Scientist: The target is a late embryogenesis abundant protein from Chitinophaga: MKVCEGTFRMTILAIAAAIALSSCSFFKTPEARLPGKLAIKVFNITPQRPALRVTGVYYNPNNYGFTFTGGELDLRLDTFYLGHVKLDTVMNIPAHATFTVPVIVEPDFAKLGNSGINMADSVQVSFSGTMAGKVGWFSKKIDIKYQGKHFLDISF

The starting antibody Fv is: VH: QVHLQQSGAELMKPGASVKISCKATGYTITNSIVEWVKQRPGHGLEWLGEIIPVNGKTHYNEKFKGKATFTTDTSSNTAYMQLSSLTSEDSAVYYCSRMSYLDGVDYWGQGTSVTVSS VL: DIVMTQATPSIPVTPGESVSISCRSNKSLPDSDFSNGLYWFLQRPGQSPRLLIFRVSERASGVPDRFSGSGSGTAFTLRISRVEAADVGIYFCLQGSPYTATFGAGTKLELK

Where do they meet?

Colleague: All structures and binding outcomes here are computed estimates, not measurements. Numbering is sequential along each chain, and residues without VH or VL belong to the target. The site centers on target K134 to K141. W137 is surrounded by both antibody chains, while K134, K140 and K141 form salt bridges with VH E50, VL D33 and VL E58, respectively.

Scientist: The first trial is VH L102V + VL F34P. What happens?

Colleague: VH L102 lies against G71, E72, A132 and K141, and VL F34 against a patch including F27, Y64 and F138. Predicted binding is reduced. No reliable pose emerges, but both smaller side chains may cover less surface.

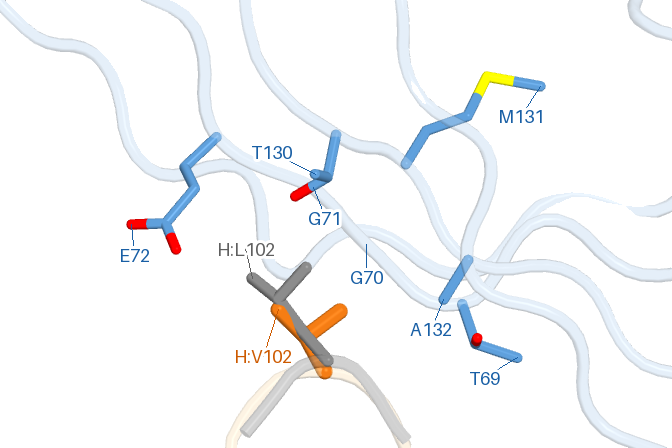
VH L102V near target G71, E72 and A132, with the old side chain gray, the new one orange and target residues blue. The close-ups each come from a single predicted structure, whose polar contacts are dashed; the text follows the consensus of the predictions, so the two can differ.

Scientist: And VH I52L + VH Y101W + VH L102Y + VL P98L?

Colleague: VH I52 grazes N92, VH Y101 touches K134 and S139, VH L102 sits as before, and VL P98 contacts G136 and F138. This ranks higher and becomes the best design so far. VH Y102 adds hydrogen bonds to E72 and T130, VH W101 reaches W137, VH L52 meets N92, and VL L98 covers V135 and F138. Together these probably outweigh losses that include the K134 salt bridge.

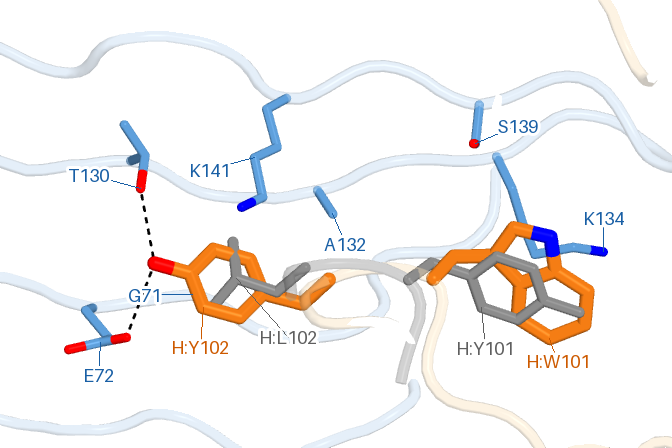
VH L102Y and VH Y101W with target E72, T130, K134 and S139.

Scientist: What about VL S32W + VL D33L + VL R55H + VL L98I?

Colleague: VL S32 has no stable contact, VL D33 now only brushes F26 and K140, VL R55 hydrogen-bonds to S139, and VL L98 covers V135 and F138. Predicted affinity is far lower. The pose is uncertain, though losing the S139 bond could contribute.

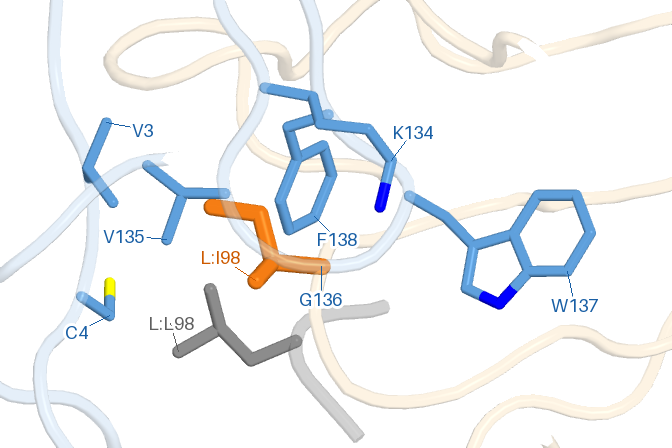
VL L98I overlaid on the earlier pose, near target V135 and F138.

Scientist: Next, VH W101R + VL E58D?

Colleague: VH W101 rests on K134, W137 and S139, and VL E58 pairs with K141. The combination is expected to reduce affinity sharply. Without a dependable pose, I can only suggest that arginine repels K134 or the shorter aspartate reaches K141 poorly.

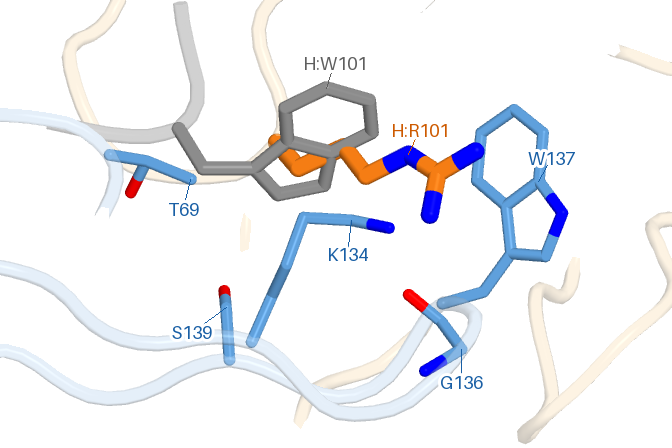
VH W101R overlaid on the earlier pose, near target K134 and W137.

Scientist: How does VH E35M + VH S100D + VL Y39Q fare?

Colleague: VH E35 and VL Y39 flank W137, the tyrosine also hydrogen-bonding to its backbone, while VH S100 grazes T69. It ranks far lower and cannot be placed reliably. The pocket around W137 may be disrupted.

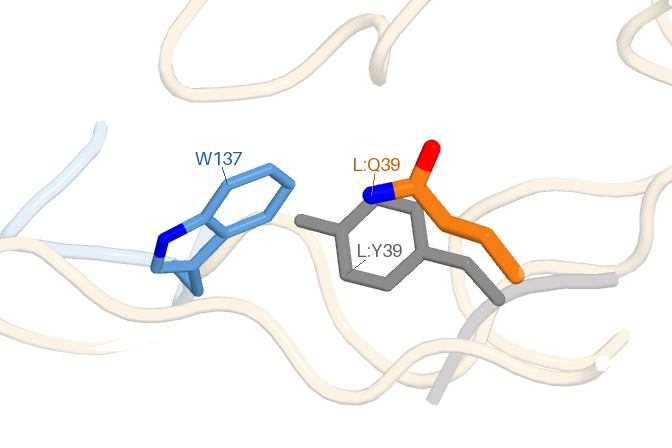
VL Y39Q overlaid on the earlier pose, beside target W137.

Scientist: And VH S32I + VH E50Y + VL L94V + VL G96F?

Colleague: VH S32 skims V90. VL L94 presses on W137, which VH E50 and VL G96 touch lightly. Predicted binding is greatly reduced. The geometry is unresolved, but the added rings could crowd W137.

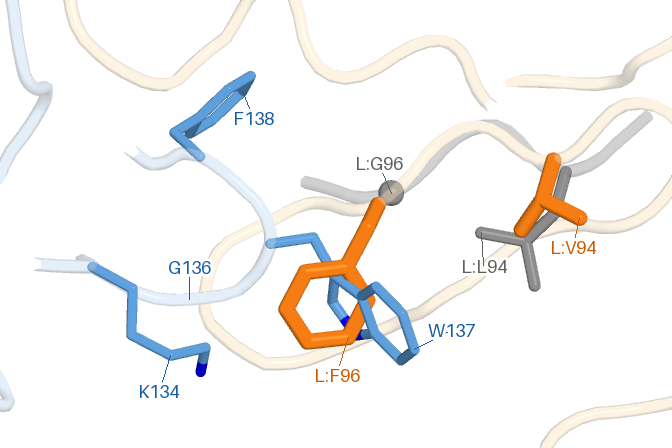
VL G96F and VL L94V overlaid on the earlier pose, near target W137 and F138.

Scientist: What of VH N55D + VH M99I + VH W101R + VL G37P?

Colleague: VH N55 brushes N92, while VH M99 and VL G37 graze W137, where VH W101 rests. Predicted affinity is much lower. VH D55 hydrogen-bonds to N92 and the other new residues all contact W137, yet VH L52 loses N92 and VH Y102 loses G70 and G71. Those losses, or positive charge beside K134, may outweigh the gains.

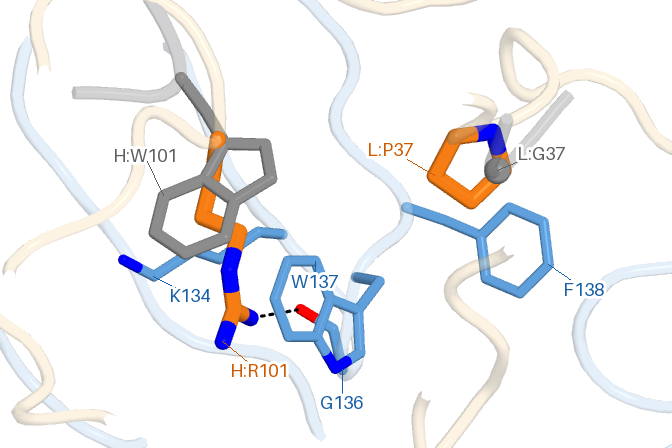
VH W101R and VL G37P near target K134, W137 and F138, with the old binder overlaid on the new pose.

Scientist: Then VL D31Y + VL A101S?

Colleague: VL D31 has no lasting contact, and VL A101 touches W137. This ranks far lower, with no trustworthy pose. A hydroxyl may suit that pocket less than alanine's methyl group.

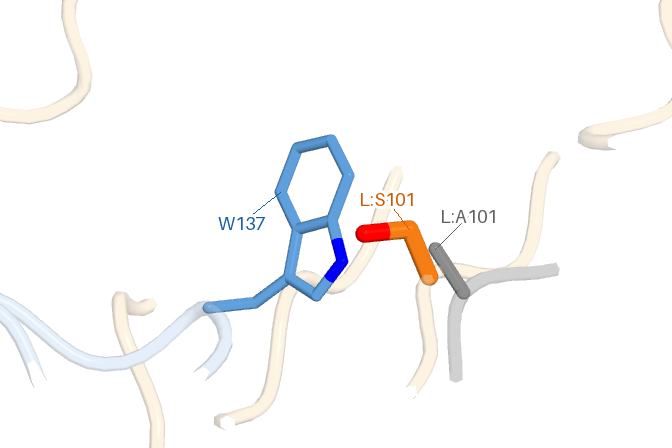
VL A101S overlaid on the earlier pose, beside target W137.

Scientist: And VH I33A + VL A101V?

Colleague: VH I33 leans on K134, and VL A101 on W137. These mutations are expected to reduce affinity greatly. Placement is uncertain, but K134 may lose support, and valine, like serine, may be too large beside W137.

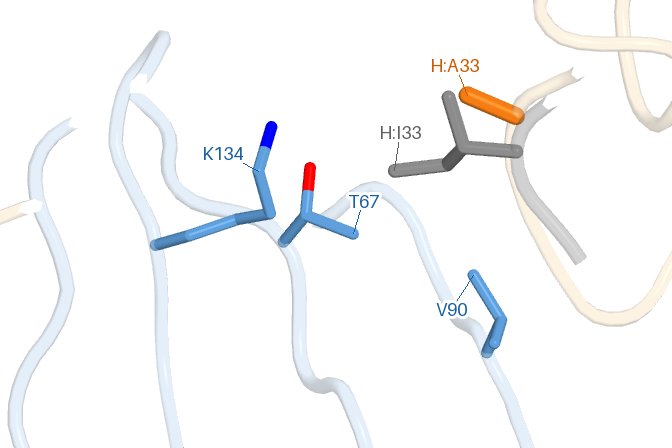
VH I33A overlaid on the earlier pose, near target T67, V90 and K134.

Scientist: What about VH W101Y + VH Y102L + VH D106S + VL L98Q?

Colleague: VH W101 contacts K134, W137 and S139, VH Y102 bonds to E72 and T130, VH D106 has no stable contact, and VL L98 covers V135 and F138. Predicted affinity is far lower, and the pose unclear. Leucine cannot make tyrosine's side-chain hydrogen bonds, and glutamine is polar for that greasy patch, so either could matter.

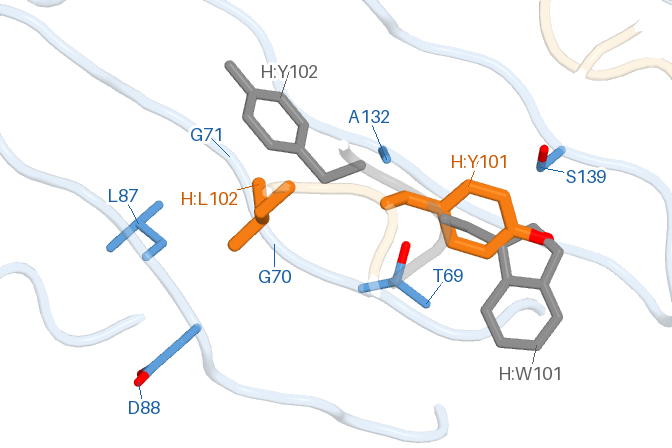
VH Y102L and VH W101Y overlaid on the earlier pose, near target T69, G71, A132 and S139.

Scientist: How does VH L52I + VL L98P do?

Colleague: VH L52 touches N92, and VL L98 touches V135 and F138. Restoring the starting residues ranks lower. VL P98 keeps both neighbors and the K134 salt bridge returns, but VH I52 only grazes N92 and VL R55 loses its packing against S139. Looser packing may be responsible.

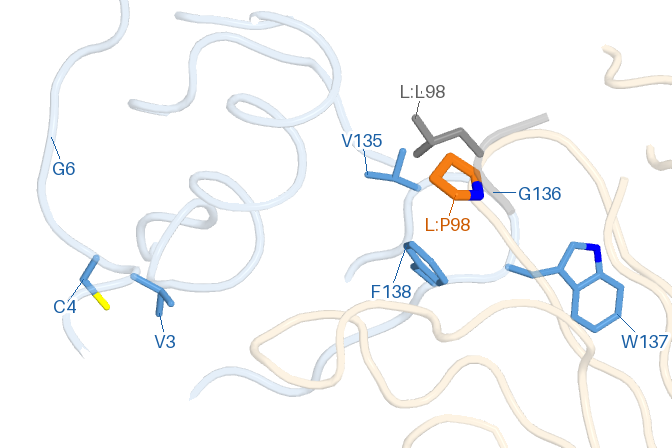
VL L98P with target V135, G136 and F138.

Scientist: And VH L52I + VH W101R + VL E58D?

Colleague: VH L52 meets N92, VH W101 lies on K134 and W137, and VL E58 pairs with K141. Predicted binding is strongly reduced, with no dependable pose. Charge repulsion or a weakened salt bridge is again plausible.

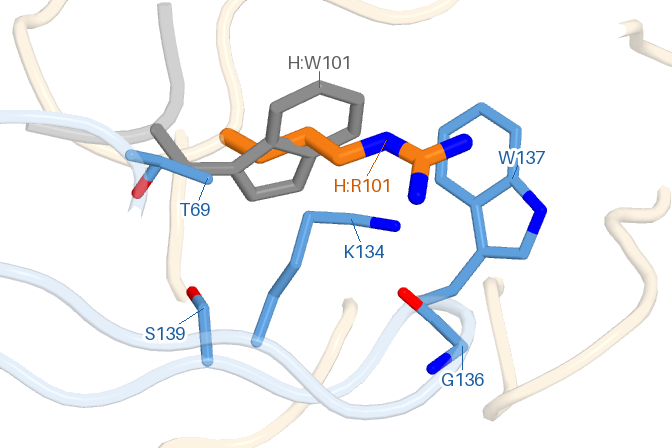
VH W101R overlaid on the earlier pose, near target K134, W137 and S139.

Scientist: Next, VH N55D + VH W101Y?

Colleague: VH N55 only brushes N92, and VH W101 contacts K134, W137 and S139. The pair is expected to enhance affinity and is carried forward. VH D55 hydrogen-bonds to N92, and VH Y101 touches T69, K134 and W137. VH I33 also gains V90, and VH M99 gains W137. The new bond and smaller ring may let the interface settle closer.

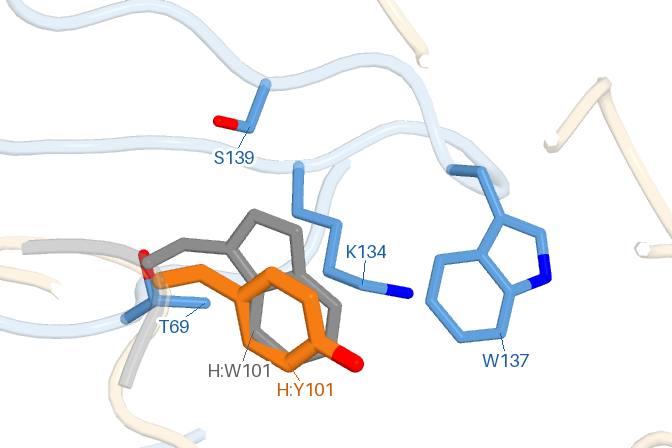
VH W101Y with target T69, K134 and W137.

Scientist: What of VH Y101R + VL S32G + VL A101T?

Colleague: VH Y101 has those contacts, VL S32 skims S23, and VL A101 touches W137. It ranks far lower. The pose is unresolved, but arginine near K134 and extra bulk near W137 are recurring suspects.

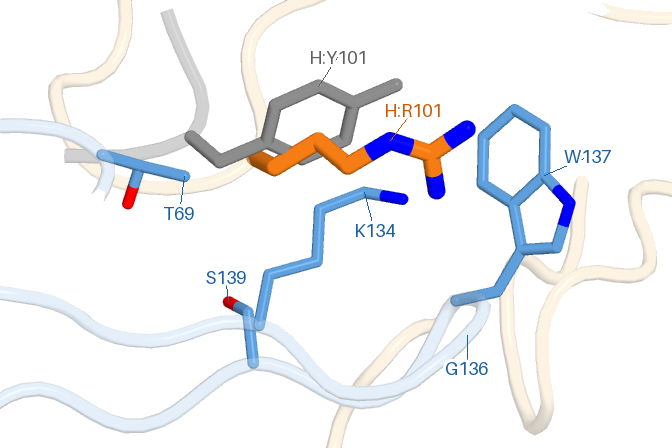
VH Y101R overlaid on the earlier pose, near target T69, K134 and W137.

Scientist: And VH V34I + VH L52I + VH D106S?

Colleague: Only VH L52 has a stable contact, with N92. Predicted affinity is higher, making this the best design so far. VH I52 retains N92 and VH D55 now nestles against it too, while VH I33 loses V90. VH I34 and VH S106 make no stable contact, so the contacts explain little. Loop positioning might contribute.

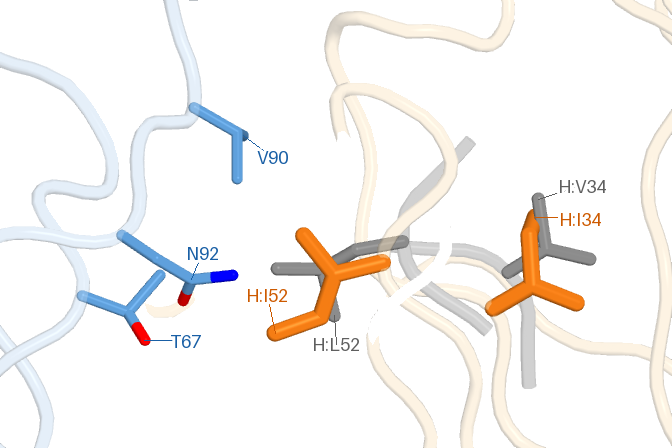
VH L52I and VH V34I with target T67, V90 and N92.

Scientist: What about VH S32I + VL F34N?

Colleague: VH S32 grazes V90, and VL F34 now sits among M1, S25, Y64, V135 and F138. Predicted binding is greatly reduced. VH I32 still only grazes V90, VL N34 holds none of that patch, and VH Y102 loses its E72 bond. Losing the ring probably matters most, despite a new salt bridge from VH R98 to D88.

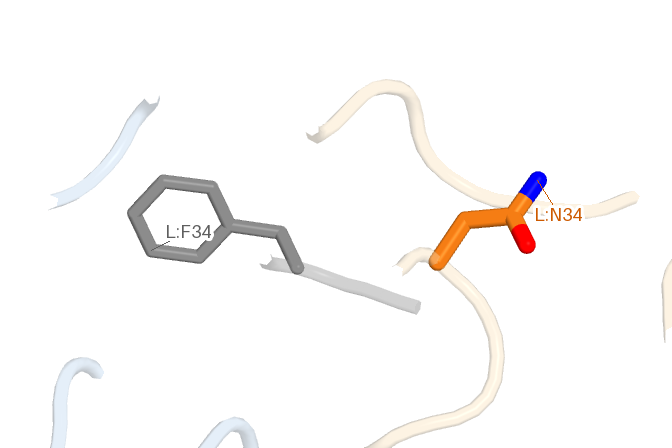
VL F34N, with the old binder overlaid on the new pose and no target residue close enough to draw.

Scientist: Which design is best overall?

Colleague: The one carrying VH V34I + VH N55D + VH L102Y + VH D106S + VL P98L. It ranks far higher than the start, with a confidently predicted interface: VH: QVHLQQSGAELMKPGASVKISCKATGYTITNSIIEWVKQRPGHGLEWLGEIIPVDGKTHYNEKFKGKATFTTDTSSNTAYMQLSSLTSEDSAVYYCSRMSYYDGVSYWGQGTSVTVSS VL: DIVMTQATPSIPVTPGESVSISCRSNKSLPDSDFSNGLYWFLQRPGQSPRLLIFRVSERASGVPDRFSGSGSGTAFTLRISRVEAADVGIYFCLQGSLYTATFGAGTKLELK

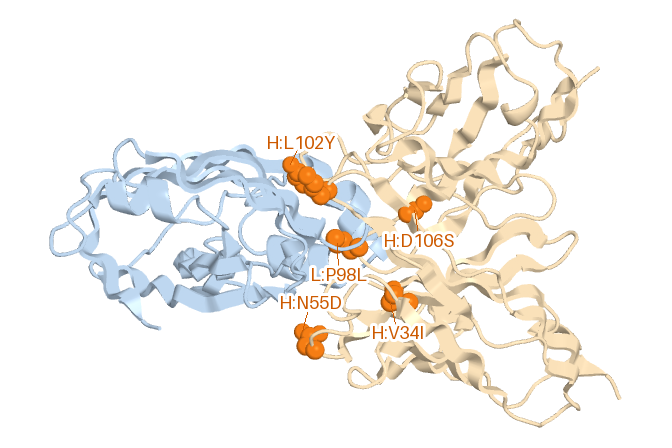
The final complex, with the target pale blue, the binder pale orange and side chains changed from the start as orange spheres.

Scientist: So what does this target want?

Colleague: Every trial combines mutations, so individual roles are inferred. The predictions favor preserving the W137 pocket of VH E35, VH W47, VH M99, VL Y39, VL L94 and a small VL A101. They favor aromatics at VH 101 and VL 34, tyrosine at VH 102 to bond with E72 and T130, leucine at VL 98 against V135 and F138, and aspartate at VH 55 facing N92. They also favor keeping the acidic partners of the target's lysines: VH E50, VH D103, VL D33 and VL E58. They disfavor arginine at VH 101, crowding W137, and shrinking VH 102 or VL 34.